# Editing a minibinder against a Nostoc response regulator

The target is a response regulator, or possibly one domain of it, from an unclassified Nostoc.

Target sequence: MTSHNILVIEDSKDMKWLFEGFFNLLPAHHFEMYIYNGRDALKFVKSHRVSIILIDFPVLGAWEFFEYVQAHPTLRFVPLVVMSGAKKHFIDEFPKPFEYFENCKKPFRPVELKQAVRSAINKAKLHYLQEKSHILGDIS

Starting minibinder: MVSRKEYKKFLKSLFALVFKIGFKLEKLEEKGSGSKKKLERIEDLLKFVEKKVEEVSEKGKVSEEEIEEFKEKYSKILKAIKKA

Backbone model:
Amino acid sequence: MTSHNILVIEDSKDMKWLFEGFFNLLPAHHFEMYIYNGRDALKFVKSHRVSIILIDFPVLGAWEFFEYVQAHPTLRFVPLVVMSGAKKHFIDEFPKPFEYFENCKKPFRPVELKQAVRSAINKAKLHYLQEKSHILGDIS
Amino acid sequence: MVSRKEYKKFLKSLFALVFKIGFKLEKLEEKGSGSKKKLERIEDLLKFVEKKVEEVSEKGKVSEEEIEEFKEKYSKILKAIKKA
Repeated sequence: MTSHNILVIEDSKDMKWLFEGFFNLLPAHHFEMYIYNGRDALKFVKSHRVSIILIDFPVLGAWEFFEYVQAHPTLRFVPLVVMSGAKKHFIDEFPKPFEYFENCKKPFRPVELKQAVRSAINKAKLHYLQEKSHILGDIS
Repeated sequence: MVSRKEYKKFLKSLFALVFKIGFKLEKLEEKGSGSKKKLERIEDLLKFVEKKVEEVSEKGKVSEEEIEEFKEKYSKILKAIKKA
């Protein structure tokens, strides 16, 4: 069975404790959670496949990581959740279209994070199909 | 008022508490082992902490006295969750 890597961009030890608690609550069914700041996350994705990405903003290197992922031929289709604070105008600073990833406002319950991940998976699938549909349309 | 470092540490502890209470609620609902009154009490505790996060976040600051008062409530909340 294939292992599913969950990458979390977070640089605070206190917040790392929170996400390690979340990892311990997930079923031990082929998930591995990795928690790095944005710079170390860049190193990770260059040598490992990732199934899901969670980004805590603002974290050191998170914007650079986000831009890398969005420009990447395959990583741009990985489900992506942005974990944000209370301020709505923070979202307006993100590149458009925002509909290709999910926002999960802090604080959140485990069910809310799970729902955000499910929504991000659906958005990533639609994004992939939309791009492939355009390619097929151009050919025909 | 406490330092920015201690403010952020306190805020993160509230995030963690929301998550812990939320997990207890999810487990009880999943197993169907809690009474409706027990589940409502846990939901009320969860909403209380969520509201505290909003208040602290909007202020952008917290006093030592507020932290100490919450620590006493935090201990009671954890005990109530265990009994539920």

Every structure and outcome here is a computational prediction, not a measurement.

## F19H, K20R, E43K and L46Q

Is this candidate's predicted binding stronger or weaker than that of the starting design, our first reference?

Result: Much weaker.

In the reference, Phe19 on the binder's first helix nestles against target Leu18, Phe22, Arg109 and Pro110, while Lys20 meets target Trp17. On the second helix, Glu43 and Leu46 engage target Arg109. The candidate cannot be placed reliably. Lost hydrophobic packing and a positive charge beside the arginine are both plausible causes.

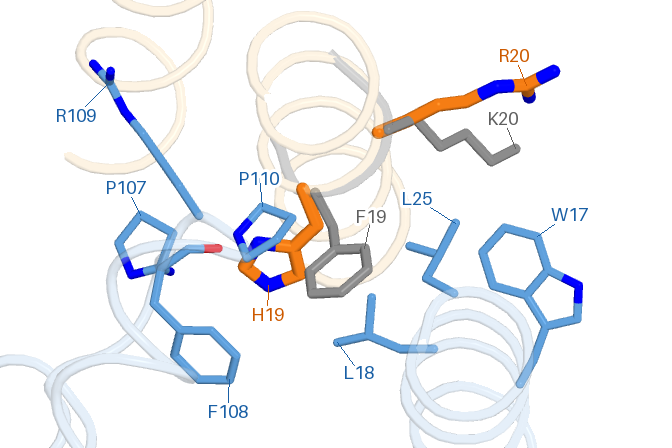
F19H and K20R are overlaid on the reference pose near target Trp17, Leu18 and Arg109, with old side chains gray, new ones orange and target residues blue. In every panel, a dashed line is a polar contact in that particular model; the description keeps to bonds found in a majority of the models.

## F15W, V18I, F23M and E50Y

Are these edits expected to enhance affinity or reduce it?

Result: They are expected to reduce it sharply.

All four replace interface residues. Binder Phe15 and Val18 share target Pro107, Phe23 rests on target Leu25, and Glu50 forms a salt bridge with target Arg109. No dependable pose emerges, and the loss cannot be assigned to one edit.

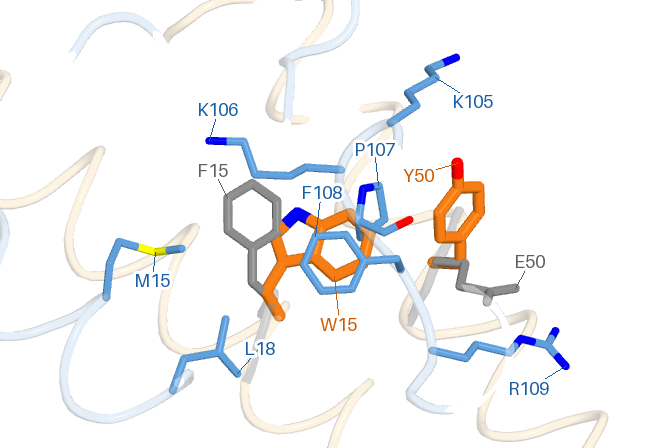
F15W and E50Y are overlaid on the reference pose near target Met15, Pro107 and Arg109.

## A16I

Does A16I make this a better binder in the prediction?

Result: No, it is about the same.

Ala16, on the binder's first helix, only grazes target Leu18. The larger isoleucine reaches target Asp14, Met15 and Leu18, but binder Lys20 loses target Trp17. Gain and loss may cancel, and alanine stays.

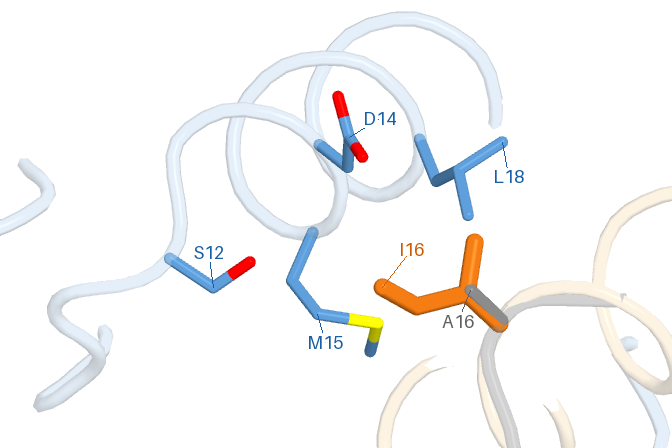
A16I appears beside target Asp14, Met15 and Leu18, with the old binder overlaid on the new pose.

## K12I

For predicted binding, is K12I an upgrade or a downgrade?

Result: A downgrade.

Lys12, on the binder's first helix, lies against target Ser12 and Met15. Isoleucine keeps only the methionine contact. A long, flexible, charged side chain may suit this partly polar spot better than a branched hydrocarbon.

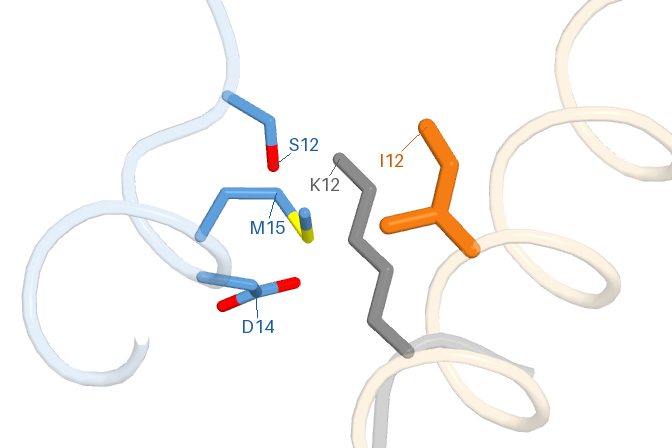
K12I is shown with target Ser12, Asp14 and Met15.

## V18L, G22V, F23M and E43D

Which word fits this candidate's modelled binding: stronger or weaker?

Result: Weaker, by a wide margin.

The reference's Val18, Phe23 and Glu43 contact target Pro107, Leu25 and Arg109, respectively, while its Gly22 skims target Pro110. Valine could crowd that proline, and aspartate shortens the reach toward the arginine, but without a reliable pose these remain guesses.

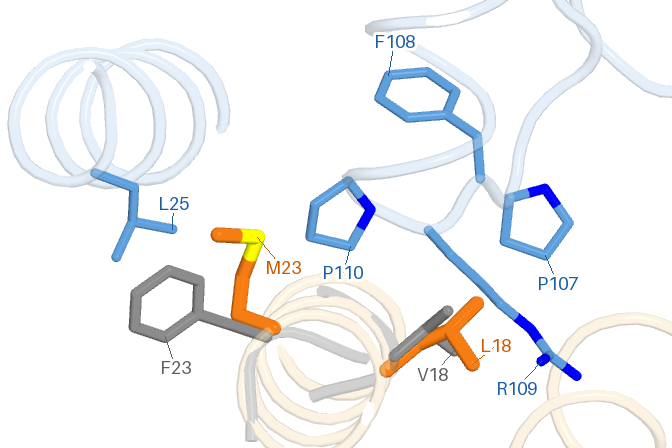
F23M and V18L are overlaid on the reference pose near target Leu25, Pro107 and Pro110.

## K47Y

Should we expect K47Y to raise affinity or lower it?

Result: It is expected to lower it.

Lys47, on the binder's second helix, only brushes target Arg109, and tyrosine finds no lasting contact. So small a change in contacts does not explain the decline.

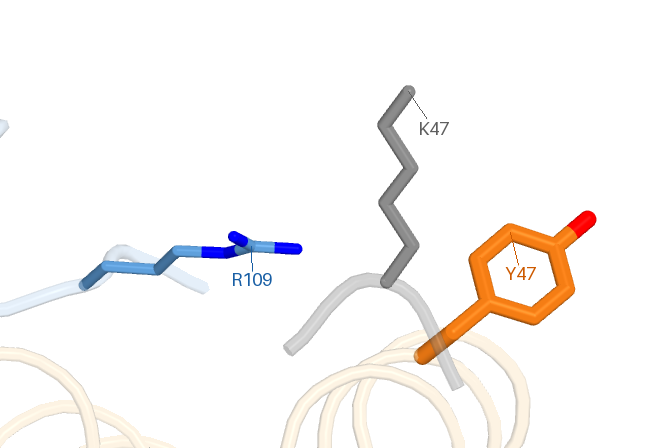
K47Y is shown with target Arg109.

## K9A, V18I, F19Y and L46F

Are these edits predicted to make a better binder?

Result: No, a far worse one.

Binder Lys9 has no regular partner, but Val18 meets target Pro107, Leu46 meets target Arg109, and Phe19 occupies a largely hydrophobic patch. Burying a tyrosine hydroxyl there could be costly. With four edits and an uncertain pose, however, the cause is unresolved.

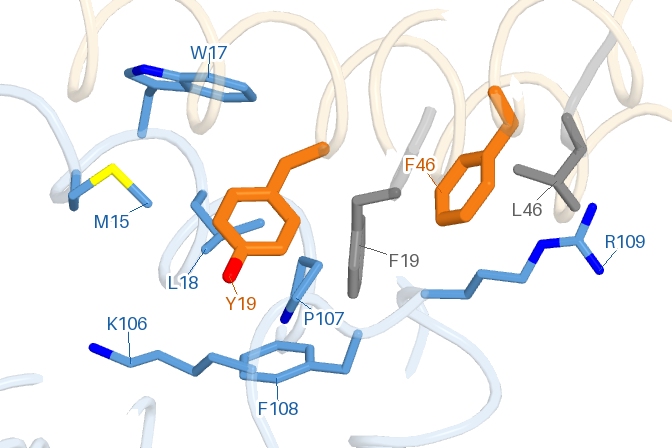
F19Y and L46F are shown with target Leu18, Pro107 and Arg109.

## K9Y, A16K, F23L and L46F

Is this candidate an upgrade or a downgrade in computed binding?

Result: A large downgrade.

The contacts do not show why. Binder Lys16 gains a hydrogen bond to target Ser12 and a salt bridge to target Asp14. Position 23 trades target Leu25 for Leu18, Phe22 and Pro110. Position 46 stays against target Arg109, and position 9 still has no steady partner. Attractive new contacts can accompany a poorer prediction overall.

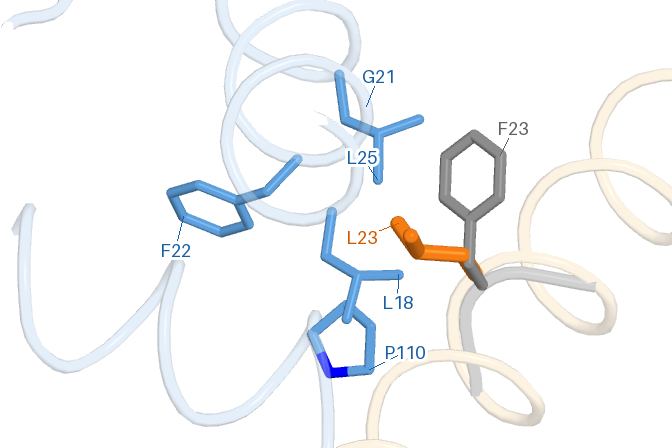
F23L appears among target Leu18, Phe22, Leu25 and Pro110, with the old binder overlaid on the new pose.

## K20L

Is predicted binding stronger or weaker with K20L?

Result: Neither; about equal.

On the binder's first helix, Lys20 leans on target Trp17, whereas leucine meets target Leu18. One packing contact seems to substitute for another, and the reference is unchanged.

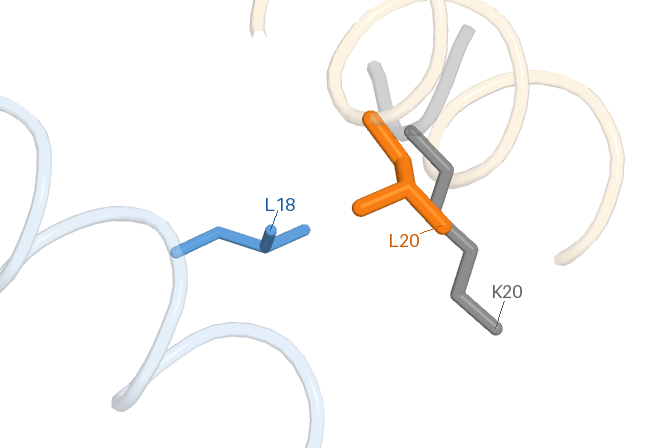
K20L appears beside target Leu18, with the old binder overlaid on the new pose.

## G22Y

Is G22Y expected to be affinity-enhancing or affinity-reducing?

Result: Expected to be strongly reducing.

Binder Gly22 sits where the first helix passes target Pro110, making only glancing contact. With tyrosine, no trustworthy pose forms. Having no side chain may be what lets the helix approach closely, leaving no room for an aromatic ring.

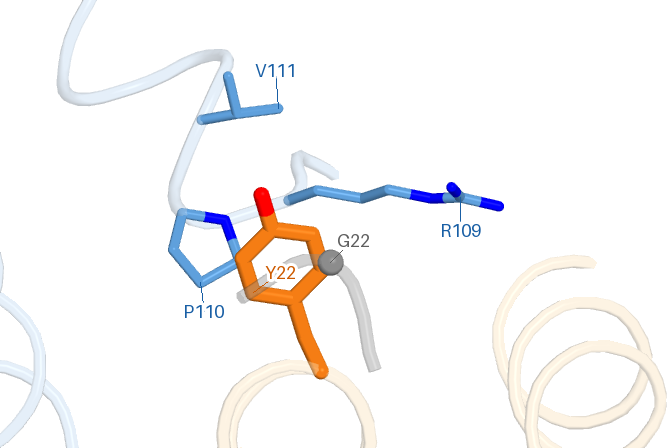
G22Y is shown with target Arg109, Pro110 and Val111.

## E50Y

Does E50Y improve the binder's predicted grip?

Result: No, it makes it far worse.

The salt bridge from the binder's second helix at Glu50 to target Arg109 disappears, and tyrosine settles on target Lys106 and Pro107. The pose shifts: binder Phe15 leaves those two residues for target Trp17, and binder Arg4 pairs with target Asp14. This suggests that the original charge pair helps hold the binder in register.

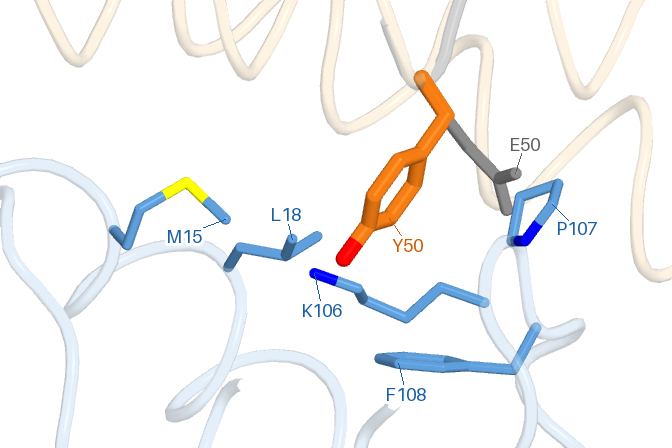
E50Y appears near target Lys106 and Pro107, with the old binder overlaid on the new pose.

## F23L

For modelled binding, is F23L alone an upgrade or a downgrade?

Result: An upgrade, and the new reference.

Phe23, on the binder's first helix, rests on target Leu25. Leucine instead joins target Leu18, Phe22 and Pro110, the patch that binder Phe19 also uses. The smaller side chain probably fits this hydrophobic surface better, outweighing the lost contact between binder Lys20 and target Trp17. The earlier decline with K9Y, A16K and L46F therefore seems to stem from those edits or from the combination.

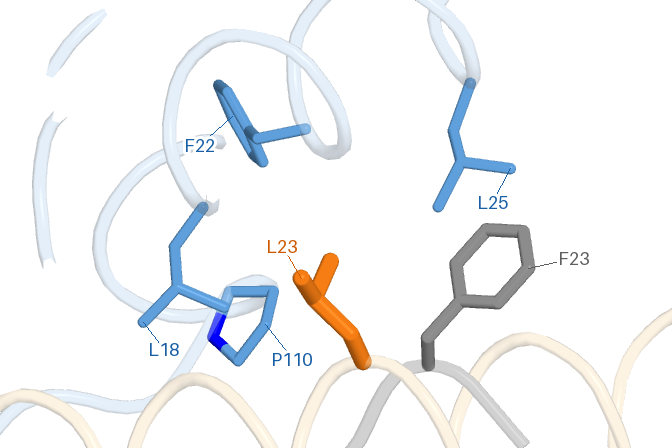
F23L is shown with target Leu18, Phe22, Leu25 and Pro110.

## F15E, K27R, D44E and V53A

Compared with the F23L reference, is predicted binding stronger or weaker?

Result: Stronger, so all four edits join the reference.

Binder Glu15 lies against target Lys106 and Pro107 as phenylalanine does, but brings a negative charge near the lysine. Ala53 keeps valine's contact with target Pro107, and binder Glu54 now reaches that proline too, perhaps because alanine leaves room. Binder Arg27 gains a faint touch on target Gly21 and Leu25, while position 44 remains off the interface. No single edit can take the credit.

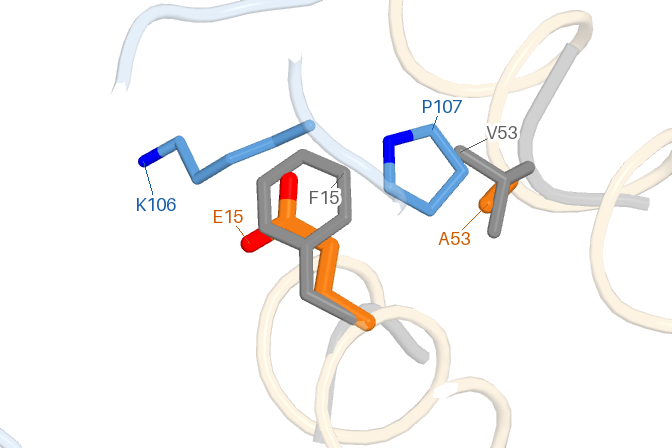
F15E and V53A are shown with target Lys106 and Pro107.

## E54Q

Is E54Q expected to enhance or reduce affinity?

Result: It is expected to do neither.

Glutamate and glutamine at this spot on the binder's second helix both touch target Pro107. Their similar shape appears to matter more than their charge, and Glu54 stays.

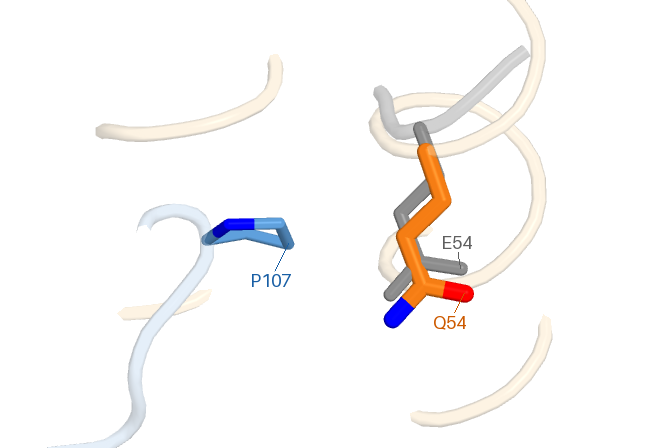
E54Q is shown with target Pro107.

## E15L, R27E, E43D and K47E

Do these edits yield a better binder in the prediction?

Result: No, a worse one.

Binder Leu15 still meets target Lys106 and Pro107, Asp43 keeps the salt bridge to target Arg109, and position 47 still skims that arginine. Position 27 loses its faint contacts, and binder Phe19 loses touch with the target's own Phe19. Removing the acid near target Lys106 may contribute, though that edit is not isolated.

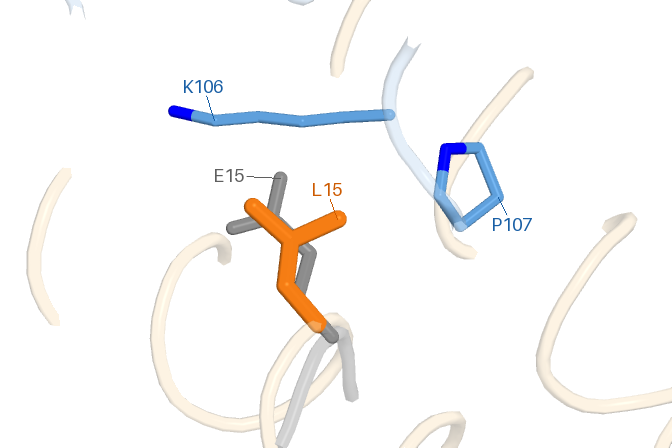
E15L is shown with target Lys106 and Pro107.

## K61E

Is K61E an upgrade or a downgrade for predicted binding?

Result: Neither; a sideways move.

Position 61 lies in a binder loop, where neither side chain steadily contacts the target. A salt bridge appears elsewhere, between binder Glu15 and target Lys106, without a clear benefit. The edit is not kept.

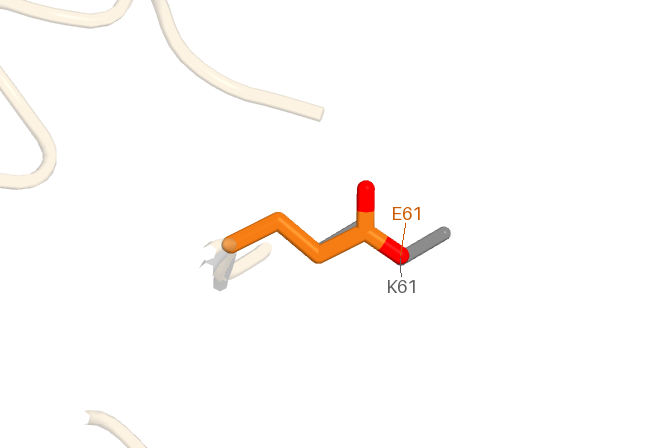
K61E is shown with no target residue close enough to draw.

## F19I, E26D, E50D and E54R

Pick the word for this candidate's computed binding: stronger or weaker?

Result: Far weaker.

Binder Phe19 spans target Leu18, Phe19, Phe22, Phe108, Arg109, Pro110 and Leu113; isoleucine retains only Leu18 and Phe108. The shorter Asp26 loses the salt bridge to target Lys114. Binder Asp50 still pairs with target Arg109, but binder Glu43 no longer does. A new hydrogen bond from Arg54 to the backbone of target Pro107 apparently cannot offset the combined loss of packing and charge pairs.

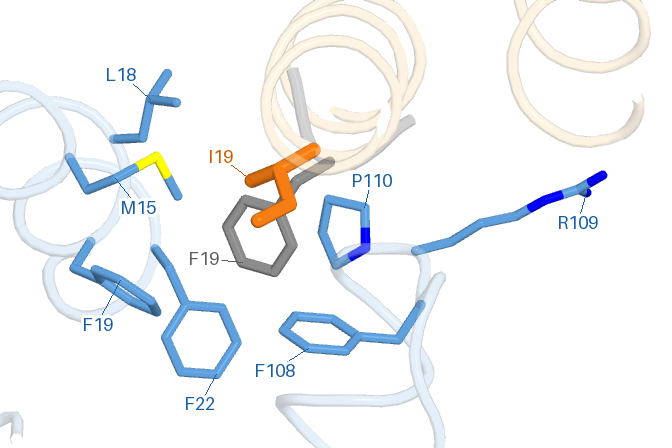
F19I is shown with target Leu18, Phe19, Phe22, Phe108 and Pro110.

## The final design: F15E, F23L, K27R, D44E and V53A

The best design carries these five edits and is predicted to bind far better than the start, with a confidently modelled interface.

Final sequence: MVSRKEYKKFLKSLEALVFKIGLKLERLEEKGSGSKKKLERIEELLKFVEKKAEEVSEKGKVSEEEIEEFKEKYSKILKAIKKA

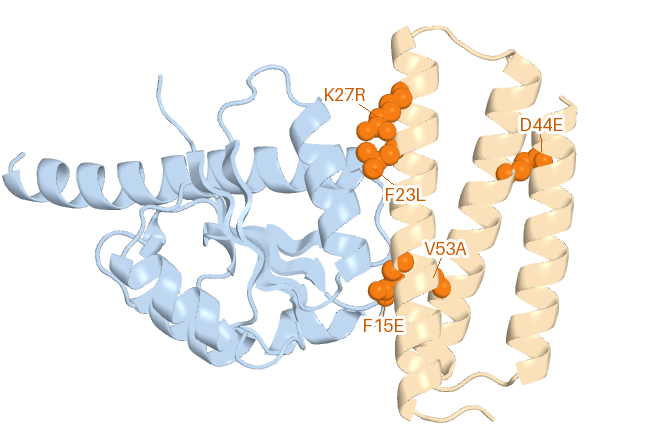
The final complex shows the target in pale blue and the binder in pale orange, with side chains that differ from the start as orange spheres.

## What this target wants from a binder

The predictions favor a hydrophobic center, with binder Phe19 spanning the patch around target Leu18, Phe22 and Pro110, and leucine beside it at position 23. Glycine is favored over bulky tyrosine at binder position 22. Binder Glu15, Val18, Ala53 and Glu54 surround target Pro107, although Glu15 and Ala53 are supported only as part of a group.

Around that center, the predictions favor complementary charges. Binder Glu43 and Glu50 pair with target Arg109, which also rests against binder Leu46. Binder Glu26 pairs with target Lys114, and binder Lys12 with target Glu10 and Asp56.

Binder positions 16, 20, 54 and 61 tolerate the single edits tried, without gain. The predictions argue against isoleucine at 12 and tyrosine at 22, 47 or 50. Replacing binder Phe19 also looks risky: every candidate that does so fares far worse, though always alongside other edits.